The starting design is a 120-residue nanobody modelled against the phosphatase-like domain-containing beta-lactamase hydrolase-like protein from Rhodobacterales. All structures and outcomes here, including effects on binding, are computed rather than measured.

Target sequence: MEIRRITPDYAVTPQIAPDDVPVIAEQGFRTVICNRPDAEIPTELSAQVIRAAVESAGLRFVENPVTHSTMTPERIAAQAAAMAEAPVLAYCASGTRSSVLWALMQAGRMKTDEILAATARGRL

Starting nanobody: QVQLVESGGGMVQPGGSLRLSCAASGFTSSISIESWVRRAPGKGPEWVSDISSVTDSTYYADSVKGRFTISRDNAKNTLYLQMNSLKPEDTALYYCVKLDFFEEGVPRSWGQGTQVTVSS

Backbone model:
């Protein structure tokens, strides 16, 4: 499991497994976001399976699936709303879409060079 | 593969107005963050304004708030900066910068700049 911190309150990772959840909890995350549509996920790692593990560990689980073509204002707002219980760990296949969602959340609130510096830590 | 061409610069007196344009061509993403950056003589770059193609959310540096307005025309793939109440300290080379978000990466493109000179 490769956690990449963009800010103290927001980190991204590739696809997680149920066995990763105890480590996620130990690191102090309060919310886990699945940004990966179920259609691209093996059944044993489906959002339902991961949700069960995350909620059993006492953490909040949010589903906000996106593809490159479905990063809409609604999905960006949903990602931002999940920050209400930070720190947040967001995942997709590689973590890239989760990093892009964060960058788009900052538009209008942060200048571009600061966005670039933060997402470089996430290897965006 | 993205090319950015700025235009609309020139010489104006203090209090005047200019509208800068930045036309993008080539292979662009529908998900982007676009910026105006300026470099005044003897100074480093200053991010002036940003806009998101997805949310239309905008950012302005304190030095230009209330005087400058960033906007986009999606049909023309063109970024604008309306500059009003210009001051001598706005004199700079103005660049547009575009981040295009693709699944495989986030290429960053810069224009060559357009000169704005504010003097009496």

Numbering is sequential along each chain, not by an antibody scheme. Target residues are always called so; the rest belong to the nanobody. CDR1 and CDR2 lie against the helix bearing target L104 and A107, with V54 reaching across to target P73 and I76. Framework W47 and CDR2's D50 meet target T112, while CDR3 spans target H68, V100, L116 and L124. This design is the first reference, the running best against which each step is compared.

Step 1 is D50I, replacing an aspartate that hydrogen-bonds to both the backbone and side chain of target T112. The variant underperforms heavily in silico and has no reliable binding pose. Isoleucine cannot make those bonds, which probably explains the loss.

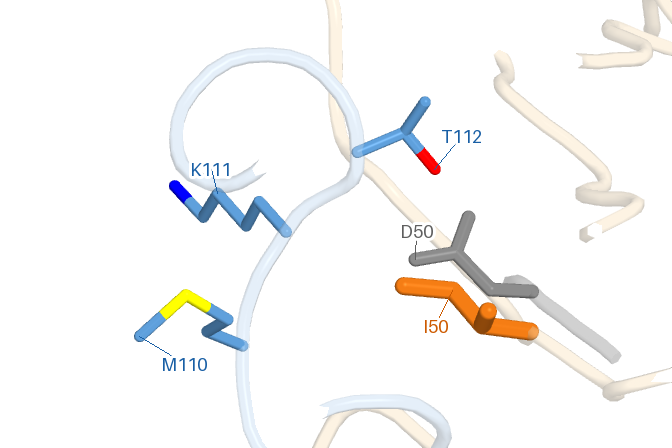
D50I beside target M110, K111 and T112, with the old side chain gray, the new one orange and target residues blue. Each close-up shows one of several predicted models, with close polar atoms joined by dashes; the description keeps to bonds found in a majority of the models.

Step 2 combines S52F+E103D. In CDR2, S52 grazes target L104 and A107; in CDR3, E103 rests on target H68. In silico, the pair underperforms the reference by a wide margin, and its placement becomes uncertain. Phenylalanine may crowd the helix, though the shorter acid could also contribute.

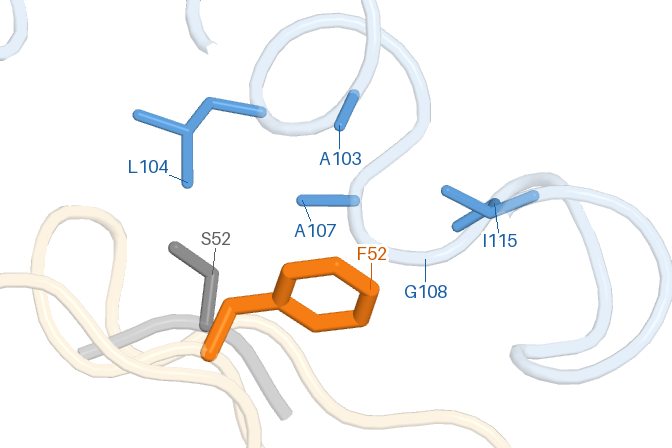
S52F near target L104, A107 and I115.

Step 3, I33Y+S52M, changes S52 together with CDR1's I33, which lies against target L104 and A107. The result is severe underperformance, with no dependable model of the complex. Two larger side chains facing the same stretch of helix may be more than it can accommodate.

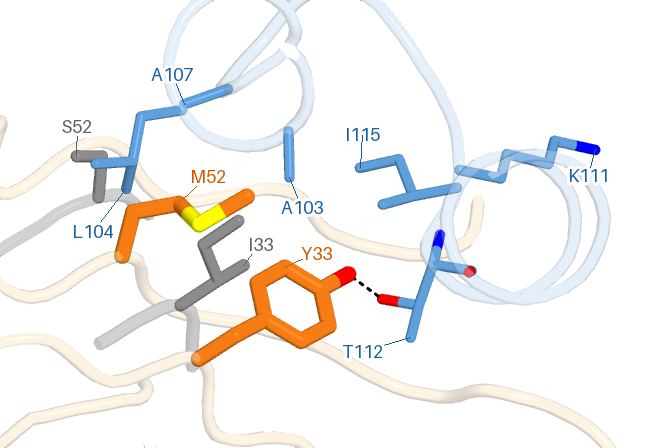
I33Y+S52M near target L104, A107, T112 and I115.

Step 4 makes Y59V in CDR2, where the tyrosine covers the loop at target G108, M110 and K111. It underperforms in silico and cannot be placed with confidence. A short, branched valine probably covers less of this loop than a broad ring does.

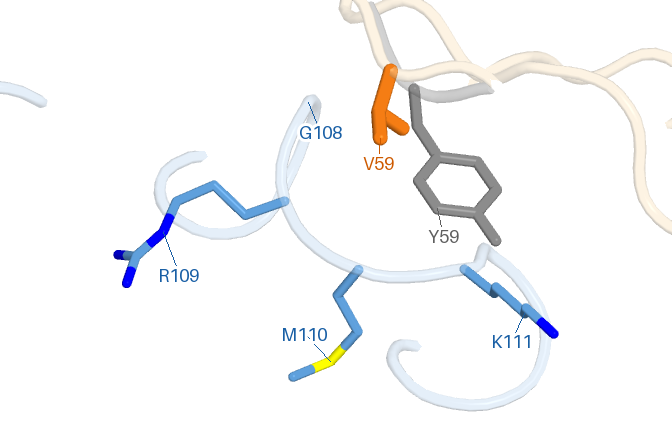
Y59V beside the target loop from G108 to K111.

Step 5 is F102Y, adding a hydroxyl to a CDR3 ring that only brushes target H68. The variant runs level with the reference and is not kept. Y102 skims target H68 and T96, and E103 gains a salt bridge to target R97, without evident benefit. The ring may be too peripheral for the hydroxyl to matter.

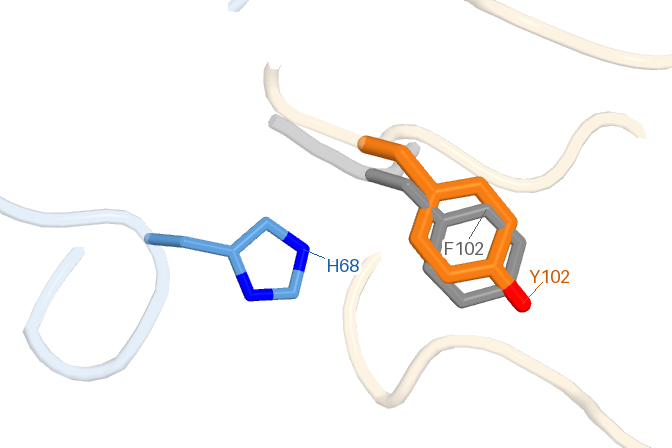
F102Y next to target H68.

Step 6 joins Y59N+F101R+E103L. Y59 covers the loop around target M110, and E103 leans on target H68. CDR3's F101 nestles against target V100, A103 and L124, with a backbone hydrogen bond to target H68. This combination greatly underperforms, leaving no trustworthy pose. Putting arginine's charge into a nonpolar patch is a plausible cause, but the three effects cannot be separated.

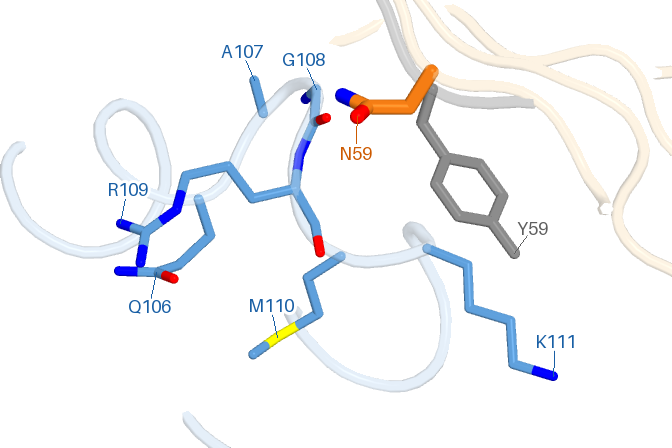
Y59N, with the variant laid onto the earlier design's pose, near target Q106 through K111.

Step 7, S57A, removes a hydroxyl from a CDR2 residue in light contact with target A107 and G108. It outperforms in silico and becomes the reference. Alanine touches the same residues just as lightly, so contacts do not explain the gain; a methyl group may simply be easier to shield from water there.

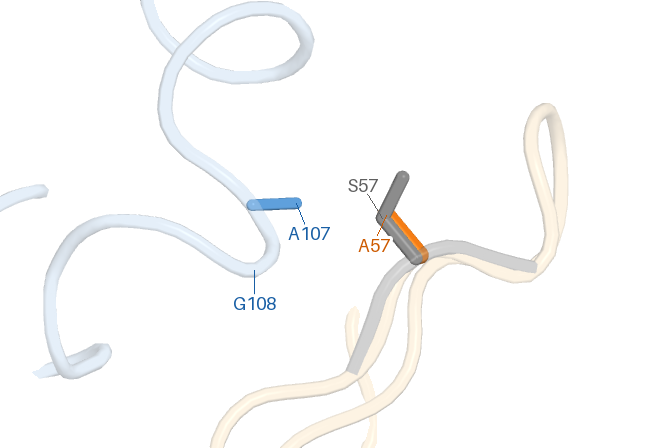
S57A beside target A107 and G108.

Step 8 pairs I33L+D100E. I33 now rests on target A107, while CDR3's D100 has no lasting target contact. Together they outperform the reference, and both are carried forward. L33 reaches target I115, A57 settles onto target A107, and Y59 gains packing on target M110. S35 and L99 lose their hold on target T112, and W47 loses a hydrogen bond to target D113. Leucine's different branching may improve the fit, although neither mutation is tested alone.

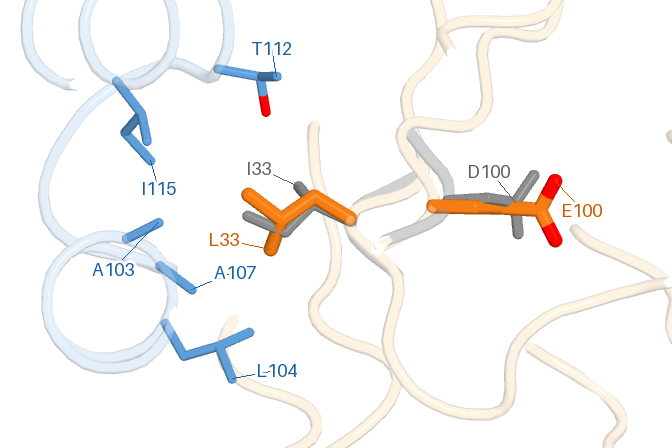
I33L+D100E with target L104, A107, T112 and I115.

Step 9 introduces V106P in CDR3, where valine contacts target L124. In silico it underperforms sharply. Proline keeps that contact, and F101 also gains packing on target L124, but the backbone hydrogen bond between F101 and target H68 disappears. Proline's constrained backbone may bend the loop away from that bond.

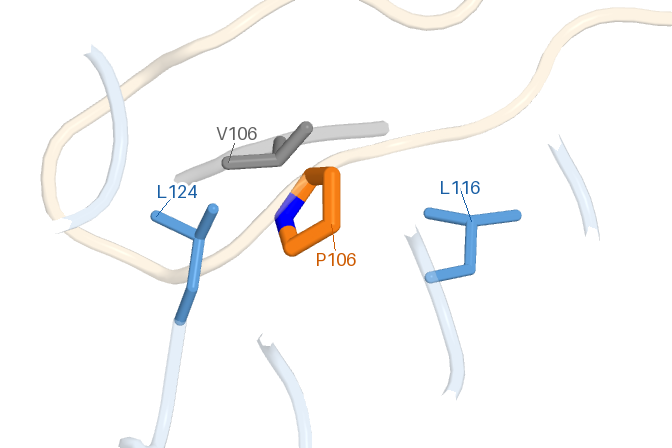
V106P near target L116 and L124.

Step 10 is D56G, at a CDR2 position with no persistent target contact. Computed performance is essentially unchanged, and the reference stays. Glycine makes no contact either, suggesting that this side chain contributes little.

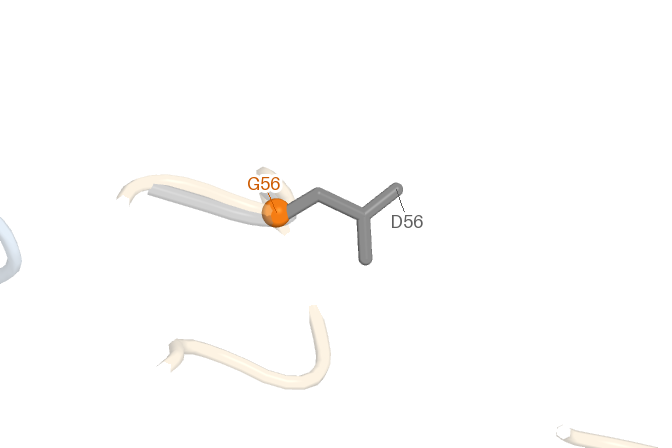
D56G, with no target residue close enough to draw.

Step 11, F101N+F102L, replaces adjacent aromatic rings. F101 lies on target V100 and A103 and bonds through its backbone to target H68, which F102 grazes. The variant underperforms drastically, and no convincing pose emerges. Exchanging F101's nonpolar surface for a small amide seems the likelier cause, though F102L is not isolated.

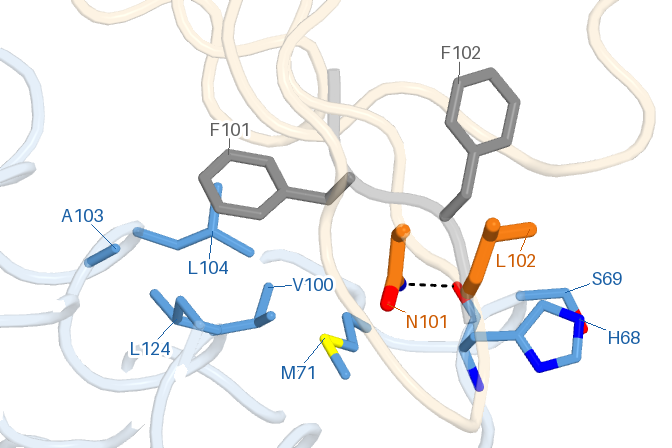
F101N+F102L among target H68, V100, A103 and L124.

Step 12 makes S35T in CDR1, where serine now only skims target T112. It underperforms the reference in silico, even though threonine forms a hydrogen bond to target T112. The contacts leave this unexplained; the added methyl may fit poorly, outweighing the bond.

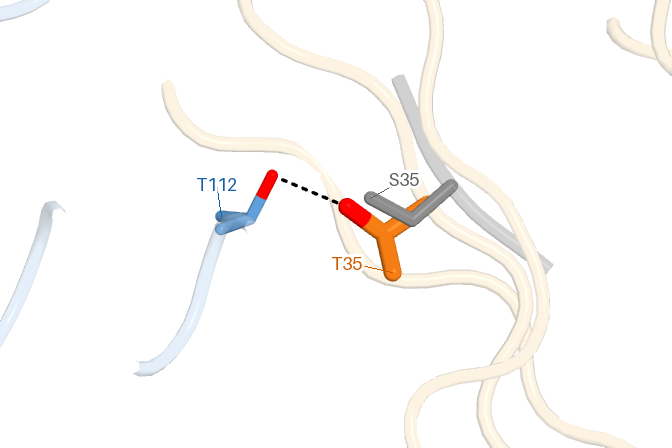
S35T beside target T112.

Step 13 is P107I, at a CDR3 proline without steady target contact. The mutant outperforms in silico and takes over as the reference. I107 also stays off the target, but S35 regains its hydrogen bond to target T112, L99 meets that residue again, and F101 picks up target L124. Y59 loses packing on target M110. The benefit looks indirect, perhaps from letting CDR3 settle differently.

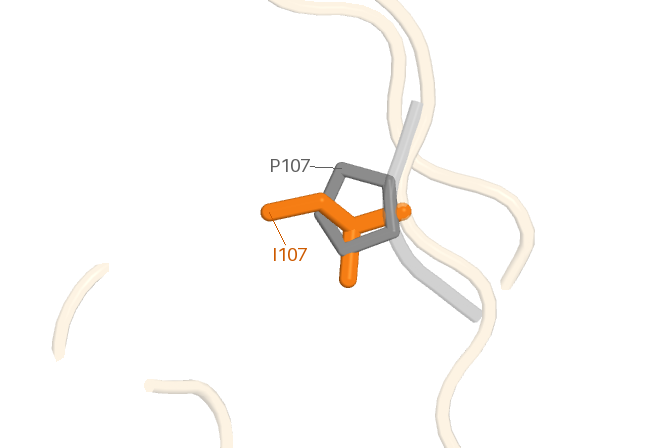
P107I, with no target residue within drawing range.

Step 14 combines T55K+R108M. CDR2's T55 sits on target P73, and CDR3's R108 lies along target L116. Underperformance is large. K55 shifts to target I76 and hydrogen-bonds to the backbone of target M105, while M108 keeps target L116. A long, charged lysine may suit the nonpolar patch poorly, or arginine's charge may be missed; the contacts do not settle which.

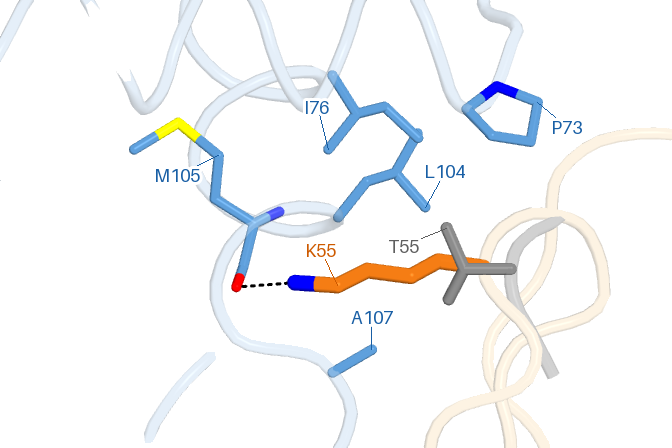
T55K near target P73, I76 and M105.

Step 15 changes F101 alone, as F101I. The ring currently touches target V100, A103 and L124, and the backbone bonds to target H68. In silico, isoleucine underperforms by a long way. Of those partners it retains only target V100. L33 and W47 gain packing on target T112, while S35 loses its bond there. Hydrophobicity alone seems insufficient: the site apparently needs the ring's reach and flat shape.

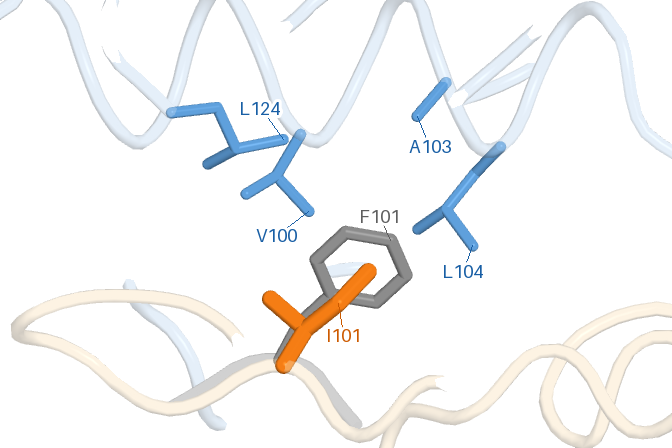
F101I among target V100, A103, L104 and L124.

Step 16 brings together D56G+L99T+E104D. In CDR3, L99 contacts target T112 and L116; neither D56 nor CDR3's E104 engages the target steadily. The trio outperforms the reference and replaces it. T99 keeps target L116, while G56 and D104 remain free. L33 gains target T112 and Y59 recovers target M110, although S35 loses its hydrogen bond. Since D56G alone was neutral earlier, the gain may come from the CDR3 changes or from the combination.

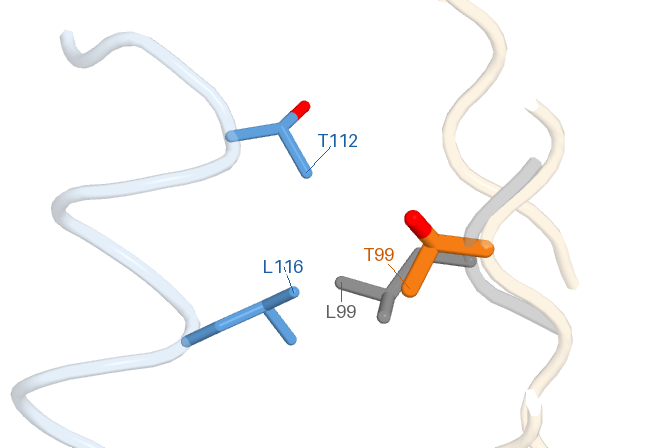
L99T beside target T112 and L116.

Step 17 is V54M, at a CDR2 valine seated among target T72, P73, I76 and L104. Methionine underperforms in silico. It loses target P73 while keeping the others, and F101 gains target L116. Compact valine probably matches this patch better than a long, flexible chain.

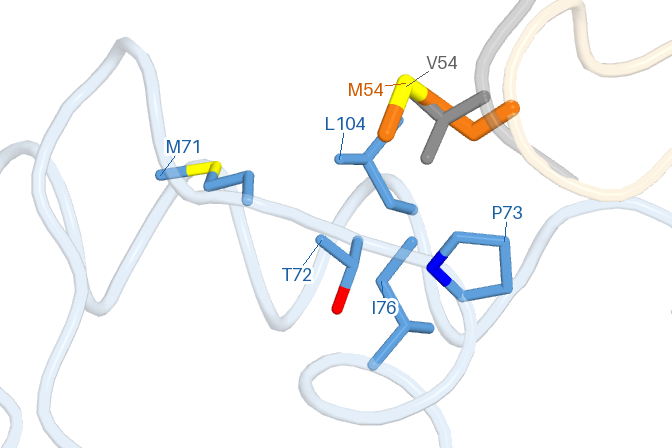
V54M among target T72, P73, I76 and L104.

Step 18 tries S52F by itself, replacing the serine that lightly touches target L104 and A107. It strongly underperforms the reference. The ring reaches target A107 and I115, but V54 loses target L104. Bulk here appears to pry CDR2 from the helix, consistent with both earlier variants that enlarged this residue.

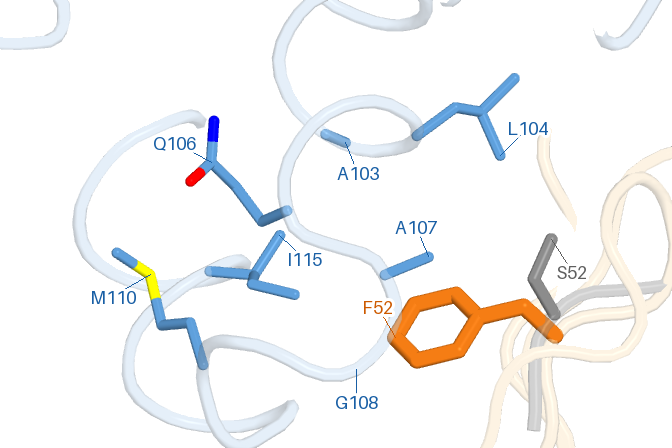
S52F beside target L104, A107 and I115.

The best design is the reference from step 16, carrying I33L+D56G+S57A+L99T+D100E+E104D+P107I. It far outperforms the start in silico, and its interface is predicted with confidence.

Final nanobody: QVQLVESGGGMVQPGGSLRLSCAASGFTSSISLESWVRRAPGKGPEWVSDISSVTGATYYADSVKGRFTISRDNAKNTLYLQMNSLKPEDTALYYCVKTEFFEDGVIRSWGQGTQVTVSS

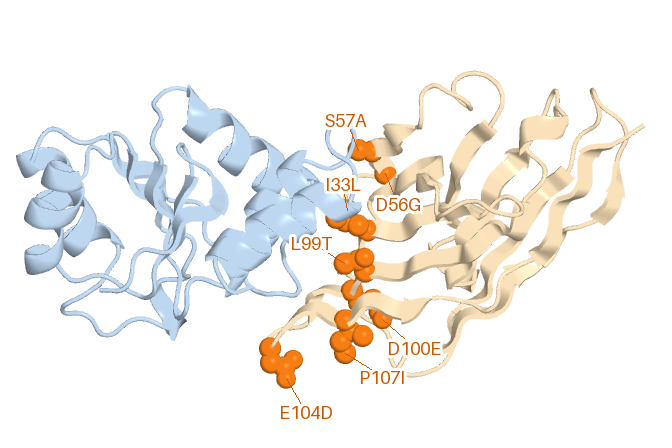
The final complex, with the target pale blue, the nanobody pale orange and side chains that differ from the start as orange spheres.

Against this target, the predictions favor well-fitted nonpolar packing alongside a few polar anchors. They keep an aromatic F101 over target V100, A103 and L124, with its backbone bonded to target H68, and D50 as the hydrogen-bond partner of target T112. They prefer a broad Y59 across the loop from target G108 to K111 and a compact V54 beside target P73 and I76. A small, nonpolar A57 suits target A107. In the best model, L33 reaches target I115, T55 rests on target P73, and R108 lies on target L116 while forming a salt bridge with target D113, though these positions change only in combinations.

The predictions disfavor bulk at nanobody position 52, threonine at 35, a hydrophobic replacement for D50, and loss of the ring at 59 or 101. CDR3 shape also seems to matter, with valine preferred over proline at 106 and isoleucine over proline at 107. An added contact is no guarantee of better predicted binding, especially when it displaces one already there.